The target is ribosomal protein S18-alanine N-acetyltransferase from Erysipelotrichaceae.

Target sequence: MIREMKESDLAAVARLEKECFTSCWSEEQYRAELSENAFSHLYVLVEGEELIGYLVYWITFETAQLCKLAVAPAHRRKGHATALMEQMMHAAGQAQCEFITLEVRVSNRSAIALYERFGFTRAGLRKGYYQDNGEDAYVYACAIGGSIQ

Starting minibinder sequence: MNREELLRILEALKNSKEISEREREFAEMLYRMVKRFDTESLINIAWNQAGQVALKDPKIYEMYLEWLRQ

Backbone model:
């Protein structure tokens, strides 16, 4: 089940983040995101009582920005990332965003495939974007609501 | 991405007369977050977001492009 993130989730979110990312937001940073960023939308995916995924995106004006999307390694390839993406795509449509944008490692083929299935296309390249190994990022974007007029 | 230059761009954006009040509020929120946290992913997302808002203020956008090239 996907539901809004709450303060009691943050320890589990921070633990899962260390399994999924090299540039980790701290529990303090997540707390600030939850309580101090009015543009942020934070959700968790819970199976039974276990937190197995989460989603953070910003909706600002004409655009949304995917910030974090994670599924626990043991729970992957079961449609959970698709469900989290569907939540974001629906919310951005409800907010009348024209575009959603994100950055992804050029080597992350599974994430890229997921985004392309949702209609994202390559919009740019950021060289040396990731500090841990100097890897480039693709910038991906998805038009919402027929922005071609 | 240089954190100090990002803070300068956000400072300019939060005071810009060329963008909306809501956009200035967003820039101020980003400024506070970037001042508190230097996490790579936050800095990188904030650079992207700052660029999107800066498109509406040509003087700030020129400054943004100059620093992005370097």
């Amino acid at each position: 089940m996907i539901r809004e993130m709450k303060e009691s989730d943050l320890a589990a979110v921070a633990r899962l983040e260390k399994e999924c990312f090299t540039s980790c937001w701290s529990e303090e940073q997540y707390r600030a995101e939850l309580s101090e960023n009015a543009f942020s939308h934070l959700y968790v995916l819970v199976e039974g009582e276990e937190l197995i995924g989460y989603l953070v995106y910003w909706i600002t004006f004409e655009t949304a920005q995917l910030c974090k999307l994670a599924v626990a390694p043991a729970h992957r390839r079961k449609g959970h990332a698709t469900a989290l993406m569907e939540q974001m795509m629906h919310a951005a449509g409800q907010a009348q965003c024209e575009f959603i944008t994100l950055e992804v490692r050029v080597s992350n083929r599974s994430a890229i495939a997921l985004y392309e299935r949702f209609g994202f296309t390559r919009a740019g390249l950021r060289k040396g974007y990731y500090q841990d190994n100097g890897e480039d990022a693709y910038v991906y974007a998805c038009a919402i609501g027929g922005s071609i007029q | 991405m240089n954190r100090e230059e990002l803070l300068r761009i956000l400072e300019a954006l939060k005071n810009s007369k060329e963008i909306s009040e809501r956009e200035r509020e967003f820039a101020e929120m980003l400024y506070r977050m970037v001042k508190r946290f230097d996490t790579e992913s936050l800095i990188n997302i904030a650079w992207n977001q700052a660029g999107q808002v800066a498109l509406k203020d040509p003087k700030i956008y020129e400054m943004y492009l100059e620093w992005l090239r370097q």

All structures and outcomes here are computed predictions, and none has been tested experimentally.

Trial 1. The binder's Phe37, in the loop between helices 2 and 3, rests against the target's Glu28, Gln29 and Ala32. Is the Phe37→His variant predicted to bind more tightly than the starting design?

Result: No, predicted binding is weaker, so the start remains the working design. Histidine keeps the target's Glu28 and Gln29 but loses Ala32. Its smaller, more polar ring probably covers this helical surface less well.

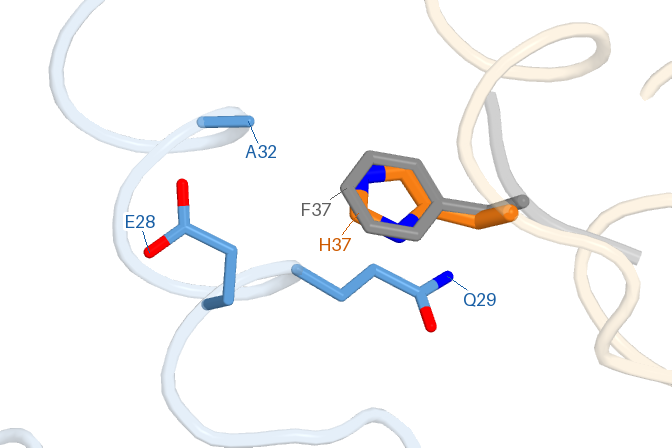
Phe37→His beside the target's Glu28, Gln29 and Ala32, with the old side chain gray, the new one orange and target residues blue. In every panel, a dashed line is a polar contact in that particular model; the discussion ignores those that don't recur across predictions.

Trial 2. The binder's Glu40, in helix 3, lies against the target's Tyr130 and Gln131 and hydrogen-bonds to the Gln131 backbone. Does Glu40→Asp, together with Phe37→Met in the loop, hurt predicted binding?

Result: Yes, predicted binding suffers badly. The shorter Asp40 keeps only its packing on the target's Gln131, Met37 misses Ala32, and the binder's Arg36 loses its salt bridge to the target's Glu28. Either mutation could be responsible.

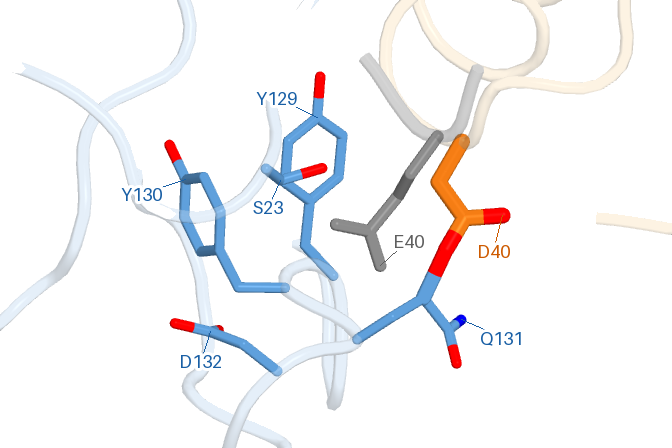
Glu40→Asp with the target's Ser23, Tyr129, Tyr130, Gln131 and Asp132.

Trial 3. Say we engineer Phe37→Arg into the binder, replacing the ring that covers the target's Glu28, Gln29 and Ala32. Gain, loss or no real change in predicted binding?

Result: A large predicted loss. The model cannot place Arg37 reliably, so its contacts are unknown. A positive charge might seem suited to the nearby target glutamates, but it apparently cannot replace the ring's packing.

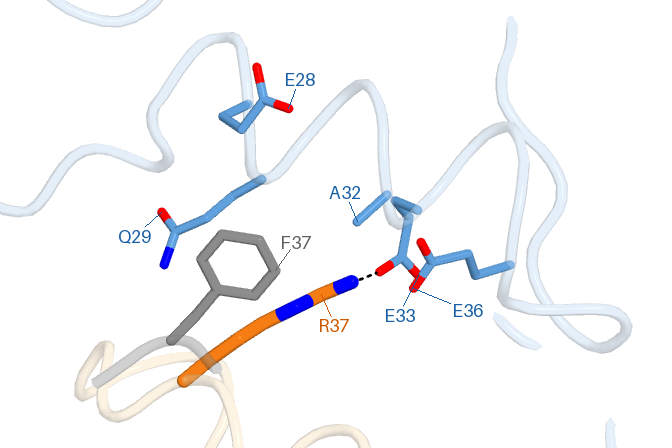
Phe37→Arg with the target's Glu28, Gln29, Ala32, Glu33 and Glu36.

Trial 4. The binder's Leu30, in helix 2, contacts the target's Trp58. What does Leu30→Phe, combined with Phe37→Leu in the loop, do to the predicted interaction?

Result: It loosens the predicted interaction greatly. Phe30 still meets the target's Trp58, but Leu37 misses Ala32. The binder's Phe26 also leaves Trp58, and its Gln52 loses a hydrogen bond to the target's Thr63. Crowding at 30 and thinner packing at 37 may both contribute.

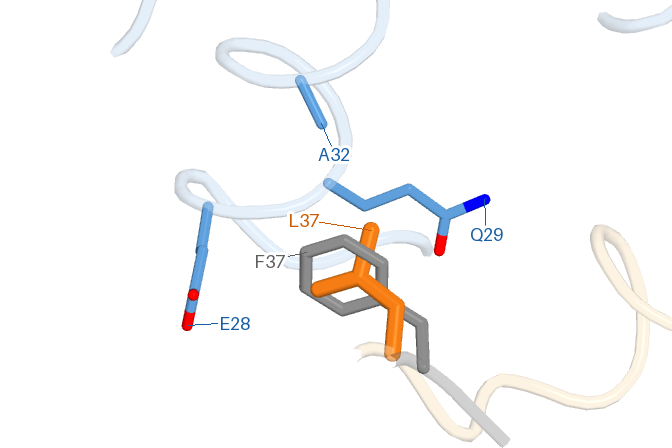
Phe37→Leu with the target's Glu28, Gln29 and Ala32.

Trial 5. The binder's Ser41, early in helix 3, hydrogen-bonds to the target's Trp25 and, through its backbone, to Ser23. Should the Ser41→Lys variant be expected to bind worse than the working design?

Result: No, it is predicted to bind about the same, and Ser41 stays. Lysine gives up those bonds and lies against the target's Trp25 and Cys67, while the binder's Thr39 picks up a hydrogen bond to Trp25. The gains and losses seem to cancel.

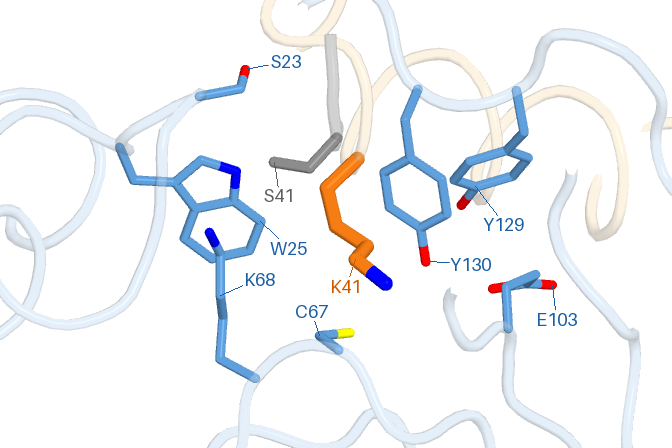
Ser41→Lys among target residues including Ser23, Trp25 and Cys67.

Trial 6. The binder's Leu42, in helix 3, leans on the target's Trp58. Is predicted binding impaired by Leu42→Val?

Result: Yes, it is severely impaired in the prediction. Valine touches the target's Trp25 instead of Trp58, and the binder's Met33 moves from the target's Ala32 to Trp58. Valine is probably too short for this space, and its branching next to the backbone suits a helix less well.

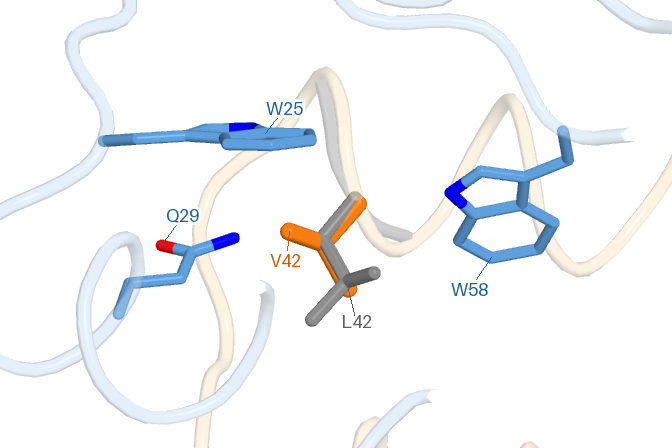
Leu42→Val with the target's Trp25, Gln29 and Trp58.

Trial 7. The binder's Glu40 reaches the target's Tyr130 and Gln131, bonding to the latter's backbone. Is the Glu40→Thr variant predicted to bind more tightly than the working design?

Result: No, predicted binding is essentially unchanged, and Glu40 stays. Threonine only grazes the target's Ser23, Tyr129, Tyr130 and Gln131. The glutamate's contacts therefore look dispensable, which hints that position 37 mattered more in trial 2, though aspartate was never tried alone.

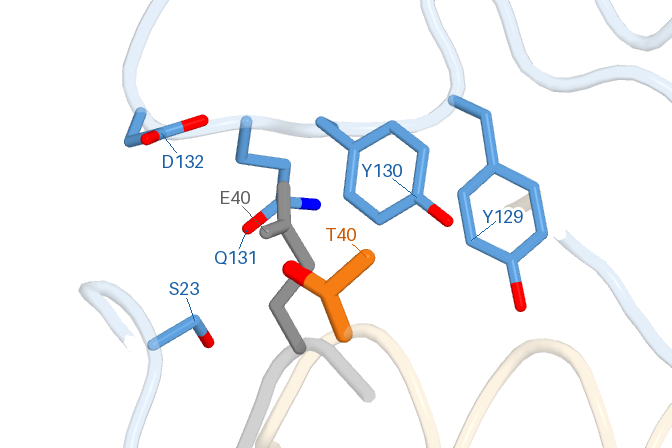
Glu40→Thr with the target's Ser23, Tyr129, Tyr130, Gln131 and Asp132.

Trial 8. In the binder's helix 3, Ile45 sits on the target's Trp58, Gln65 and Cys67, while Gln49 touches Trp58 and hydrogen-bonds to Gln65. Do Ile45→Val and Gln49→Leu together hurt predicted binding?

Result: Yes, predicted binding suffers greatly. Val45 keeps the same partners with less bulk. Leu49 touches the target's Trp58 and Gln65, but its side chain cannot form a hydrogen bond. Looser packing, the missing bond or both could explain the drop.

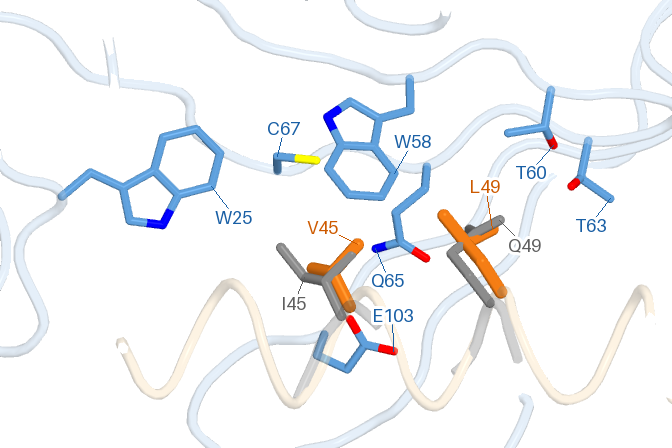
Ile45→Val and Gln49→Leu among target residues including Trp58, Gln65 and Cys67.

Trial 9. The binder's Leu68, in helix 4, has no lasting contact with the target. Say we introduce Leu68→Asp: gain, loss or no real change in predicted binding?

Result: A predicted gain, and Asp68 enters the working design. It forms a salt bridge with the target's Arg126, to which the binder's Asn48 now also hydrogen-bonds. The likely benefit is an opposite charge placed beside an arginine that leucine left unpaired.

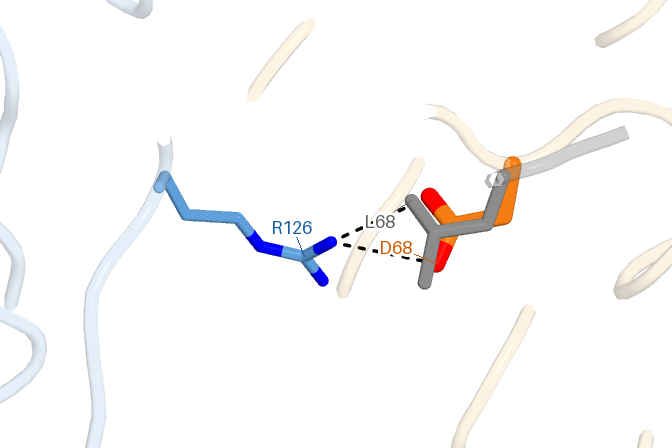
Leu68→Asp with the target's Arg126.

Trial 10. The binder's Phe26, in helix 2, nestles among the target's Phe39, Trp58, Thr60 and Phe61, and its Leu42 also meets Trp58. What do Phe26→Ile and Leu42→Ile do to the predicted interaction?

Result: They loosen it sharply in the model. Ile26 loses the target's Trp58, while Ile42 keeps it and adds Trp25. The binder's Glu40 and Ser41 lose their backbone bonds to the target's Ser23. Shape seems to matter as well as hydrophobicity, though the mutations' effects cannot be separated.

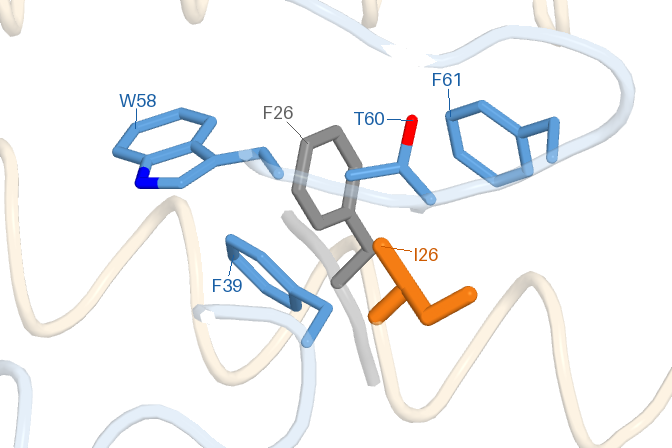
Phe26→Ile with the target's Phe39, Trp58, Thr60 and Phe61.

Trial 11. The binder's Gln49 lies on the target's Trp58 and hydrogen-bonds to Gln65. Should the Gln49→Glu variant be expected to bind worse than the working design?

Result: No, it is predicted to bind better, and Glu49 joins Asp68 in the working design. It retains the glutamine's contacts and adds a hydrogen bond to the target's Thr60, although the binder's Phe26 slips off Trp58. A carboxylate of similar length can accept bonds from both Thr60 and Gln65, which probably explains the gain and fits the poor showing of the Leu49 pair.

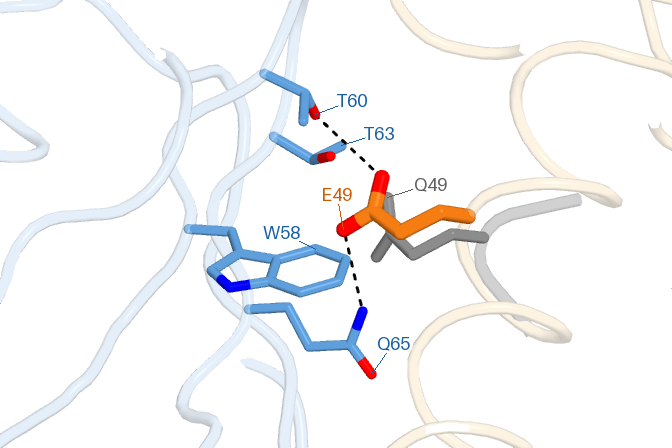
Gln49→Glu with the target's Trp58, Thr60, Thr63 and Gln65.

Trial 12. The binder's Arg22 and Glu23, in helix 2, both lie against the target's Phe61. Is predicted binding impaired by Arg22→Tyr with Glu23→Asp?

Result: Yes, the model finds it impaired. Both new residues still touch the target's Phe61, and Tyr22 adds Phe39. However, the binder's Lys56 loses a salt bridge to the target's Glu62, which may outweigh the extra packing.

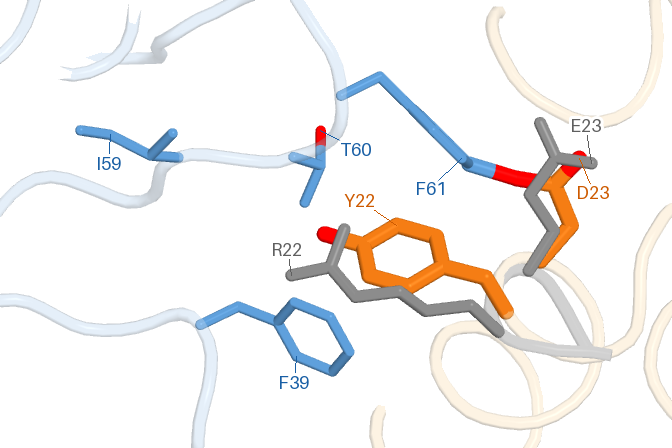
Arg22→Tyr and Glu23→Asp with the target's Phe39, Ile59, Thr60 and Phe61.

Trial 13. The binder's Phe37 still covers the target's Glu28, Gln29 and Ala32. With Asp68 and Glu49 present, is the Phe37→His variant predicted to bind more tightly than the working design?

Result: No, predicted binding is weaker. Histidine now touches only the target's Gln29, and the binder's Met33 also leaves Ala32. The gains elsewhere apparently do not remove the need for the larger, nonpolar ring.

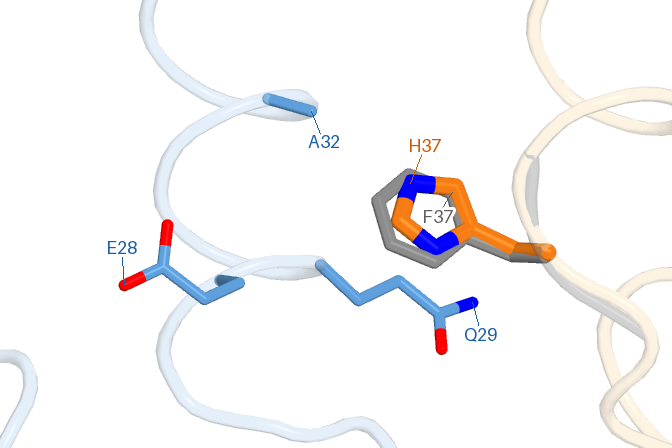
Phe37→His with the target's Glu28, Gln29 and Ala32.

Trial 14. The binder's Met29, in helix 2, contacts the target's Asn37. Does Met29→Tyr, together with Phe37→Ile in the binder's loop, hurt predicted binding?

Result: Yes, predicted binding suffers heavily. Tyr29 adds a hydrogen bond to the target's Asn37, but Ile37 merely brushes Gln29. The binder's Arg36 and Thr39 lose their links to the target's Glu28 and Gln29, respectively. Weakened contact around the loop is the likelier cause, and tyrosine's own effect is unknown.

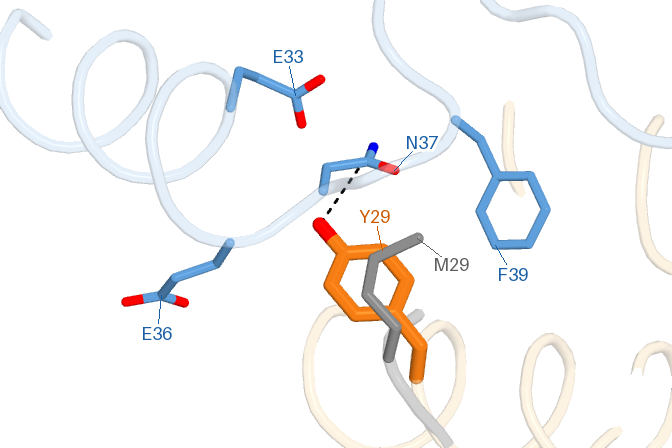
Met29→Tyr with the target's Glu33, Glu36, Asn37 and Phe39.

Trial 15. The binder's Phe26 now touches the target's Phe39, Thr60 and Phe61, and its Phe37 rests on Glu28, Gln29 and Ala32. Say we make Phe26→Leu and Phe37→Leu: gain, loss or no real change in predicted binding?

Result: A large predicted loss. Leu26 keeps the same partners, but Leu37 misses the target's Ala32, and the binder's Glu49 loses its hold on Trp58 and Gln65. Leucine probably cannot match a ring's broad face at one or both sites.

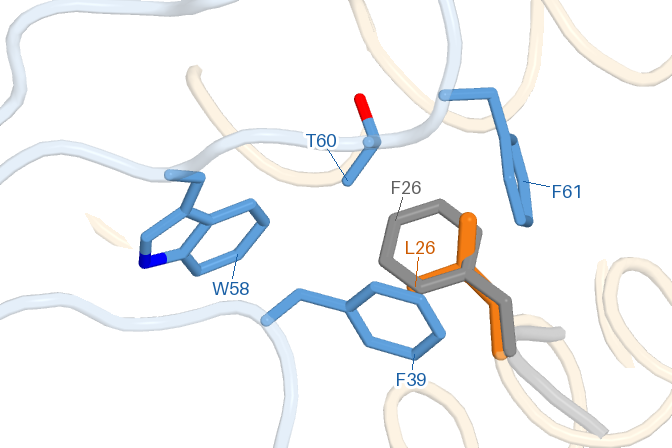
Phe26→Leu with the target's Phe39, Trp58, Thr60 and Phe61.

Trial 16. In the binder's helix 3, Leu42 touches the target's Trp58 and Asn44 touches Tyr129. What do Leu42→Tyr and Asn44→His do to the predicted interaction?

Result: They tighten the predicted interaction, and both enter the working design. Tyr42 spans the target's Trp25, Glu33 and Trp58 and hydrogen-bonds to Glu33. His44 stays on the target's Tyr129, and the binder's Phe26 regains Trp58. A large ring with a polar tip plausibly fills the space that valine could not, but neither mutation was tried alone.

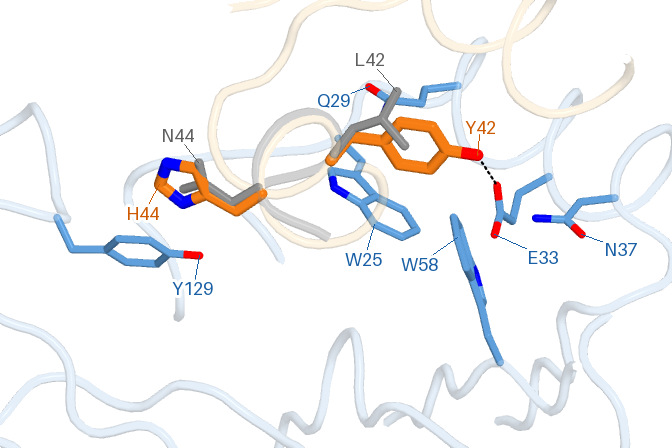
Leu42→Tyr and Asn44→His among target residues including Trp25, Glu33, Trp58 and Tyr129.

Trial 17. The binder's Gln70, at the chain's end, only skims the target's Arg126, while its Phe37 covers Glu28, Gln29 and Ala32. Should a variant with Phe37→Leu and Gln70→Glu be expected to bind worse than the working design?

Result: Yes, it is predicted to bind worse. Leu37 retains only the target's Gln29, and Glu70 grazes Lys127 without forming a salt bridge. The missing ring is again the likelier cause.

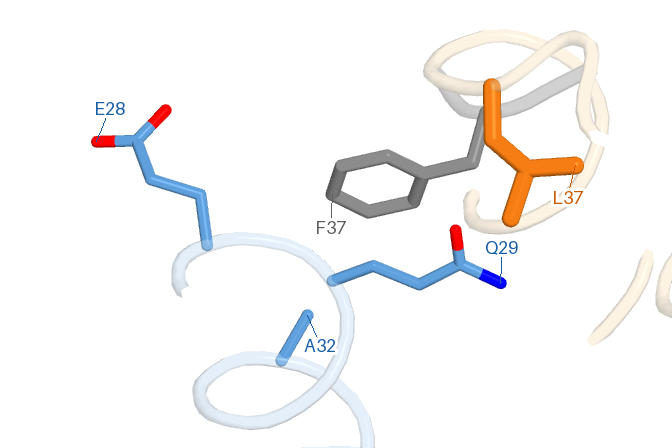
Phe37→Leu with the target's Glu28, Gln29 and Ala32.

The best design overall comes from trial 16 and carries Leu42→Tyr, Asn44→His, Gln49→Glu and Leu68→Asp. It is predicted to bind far better than the start, with a confidently modelled interface.

Final sequence: MNREELLRILEALKNSKEISEREREFAEMLYRMVKRFDTESYIHIAWNEAGQVALKDPKIYEMYLEWDRQ

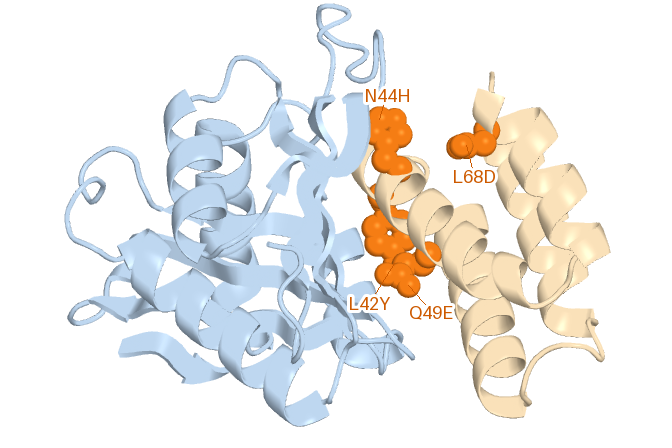
The whole final complex, with the target pale blue, the binder pale orange and side chains that differ from the start as orange spheres.

The predictions favor a binder that surrounds the target's Trp58 with large hydrophobic side chains, here Phe26, Leu30, Tyr42 and Ile45, with Phe26 extending to the target's Phe39 and Phe61. They also favor phenylalanine at binder position 37, over the target's Glu28, Gln29 and Ala32. Every variant that replaced it fared worse, whether with histidine, arginine, methionine, leucine or isoleucine.

Around that packing, the model favors polar groups that reach a specific partner: the binder's Glu49 for the target's Thr60 and Gln65, Asp68 for Arg126, and probably the Tyr42 hydroxyl for Glu33, adopted alongside His44 on Tyr129. Binder positions 40 and 41 look more forgiving, tolerating threonine and lysine respectively.

The predictions argue against valine at binder position 42 and against adding charge at the expense of the ring at 37. Less certainly, since these mutations came in pairs, they discourage shrinking binder residue 26 or 45, or making 49 nonpolar.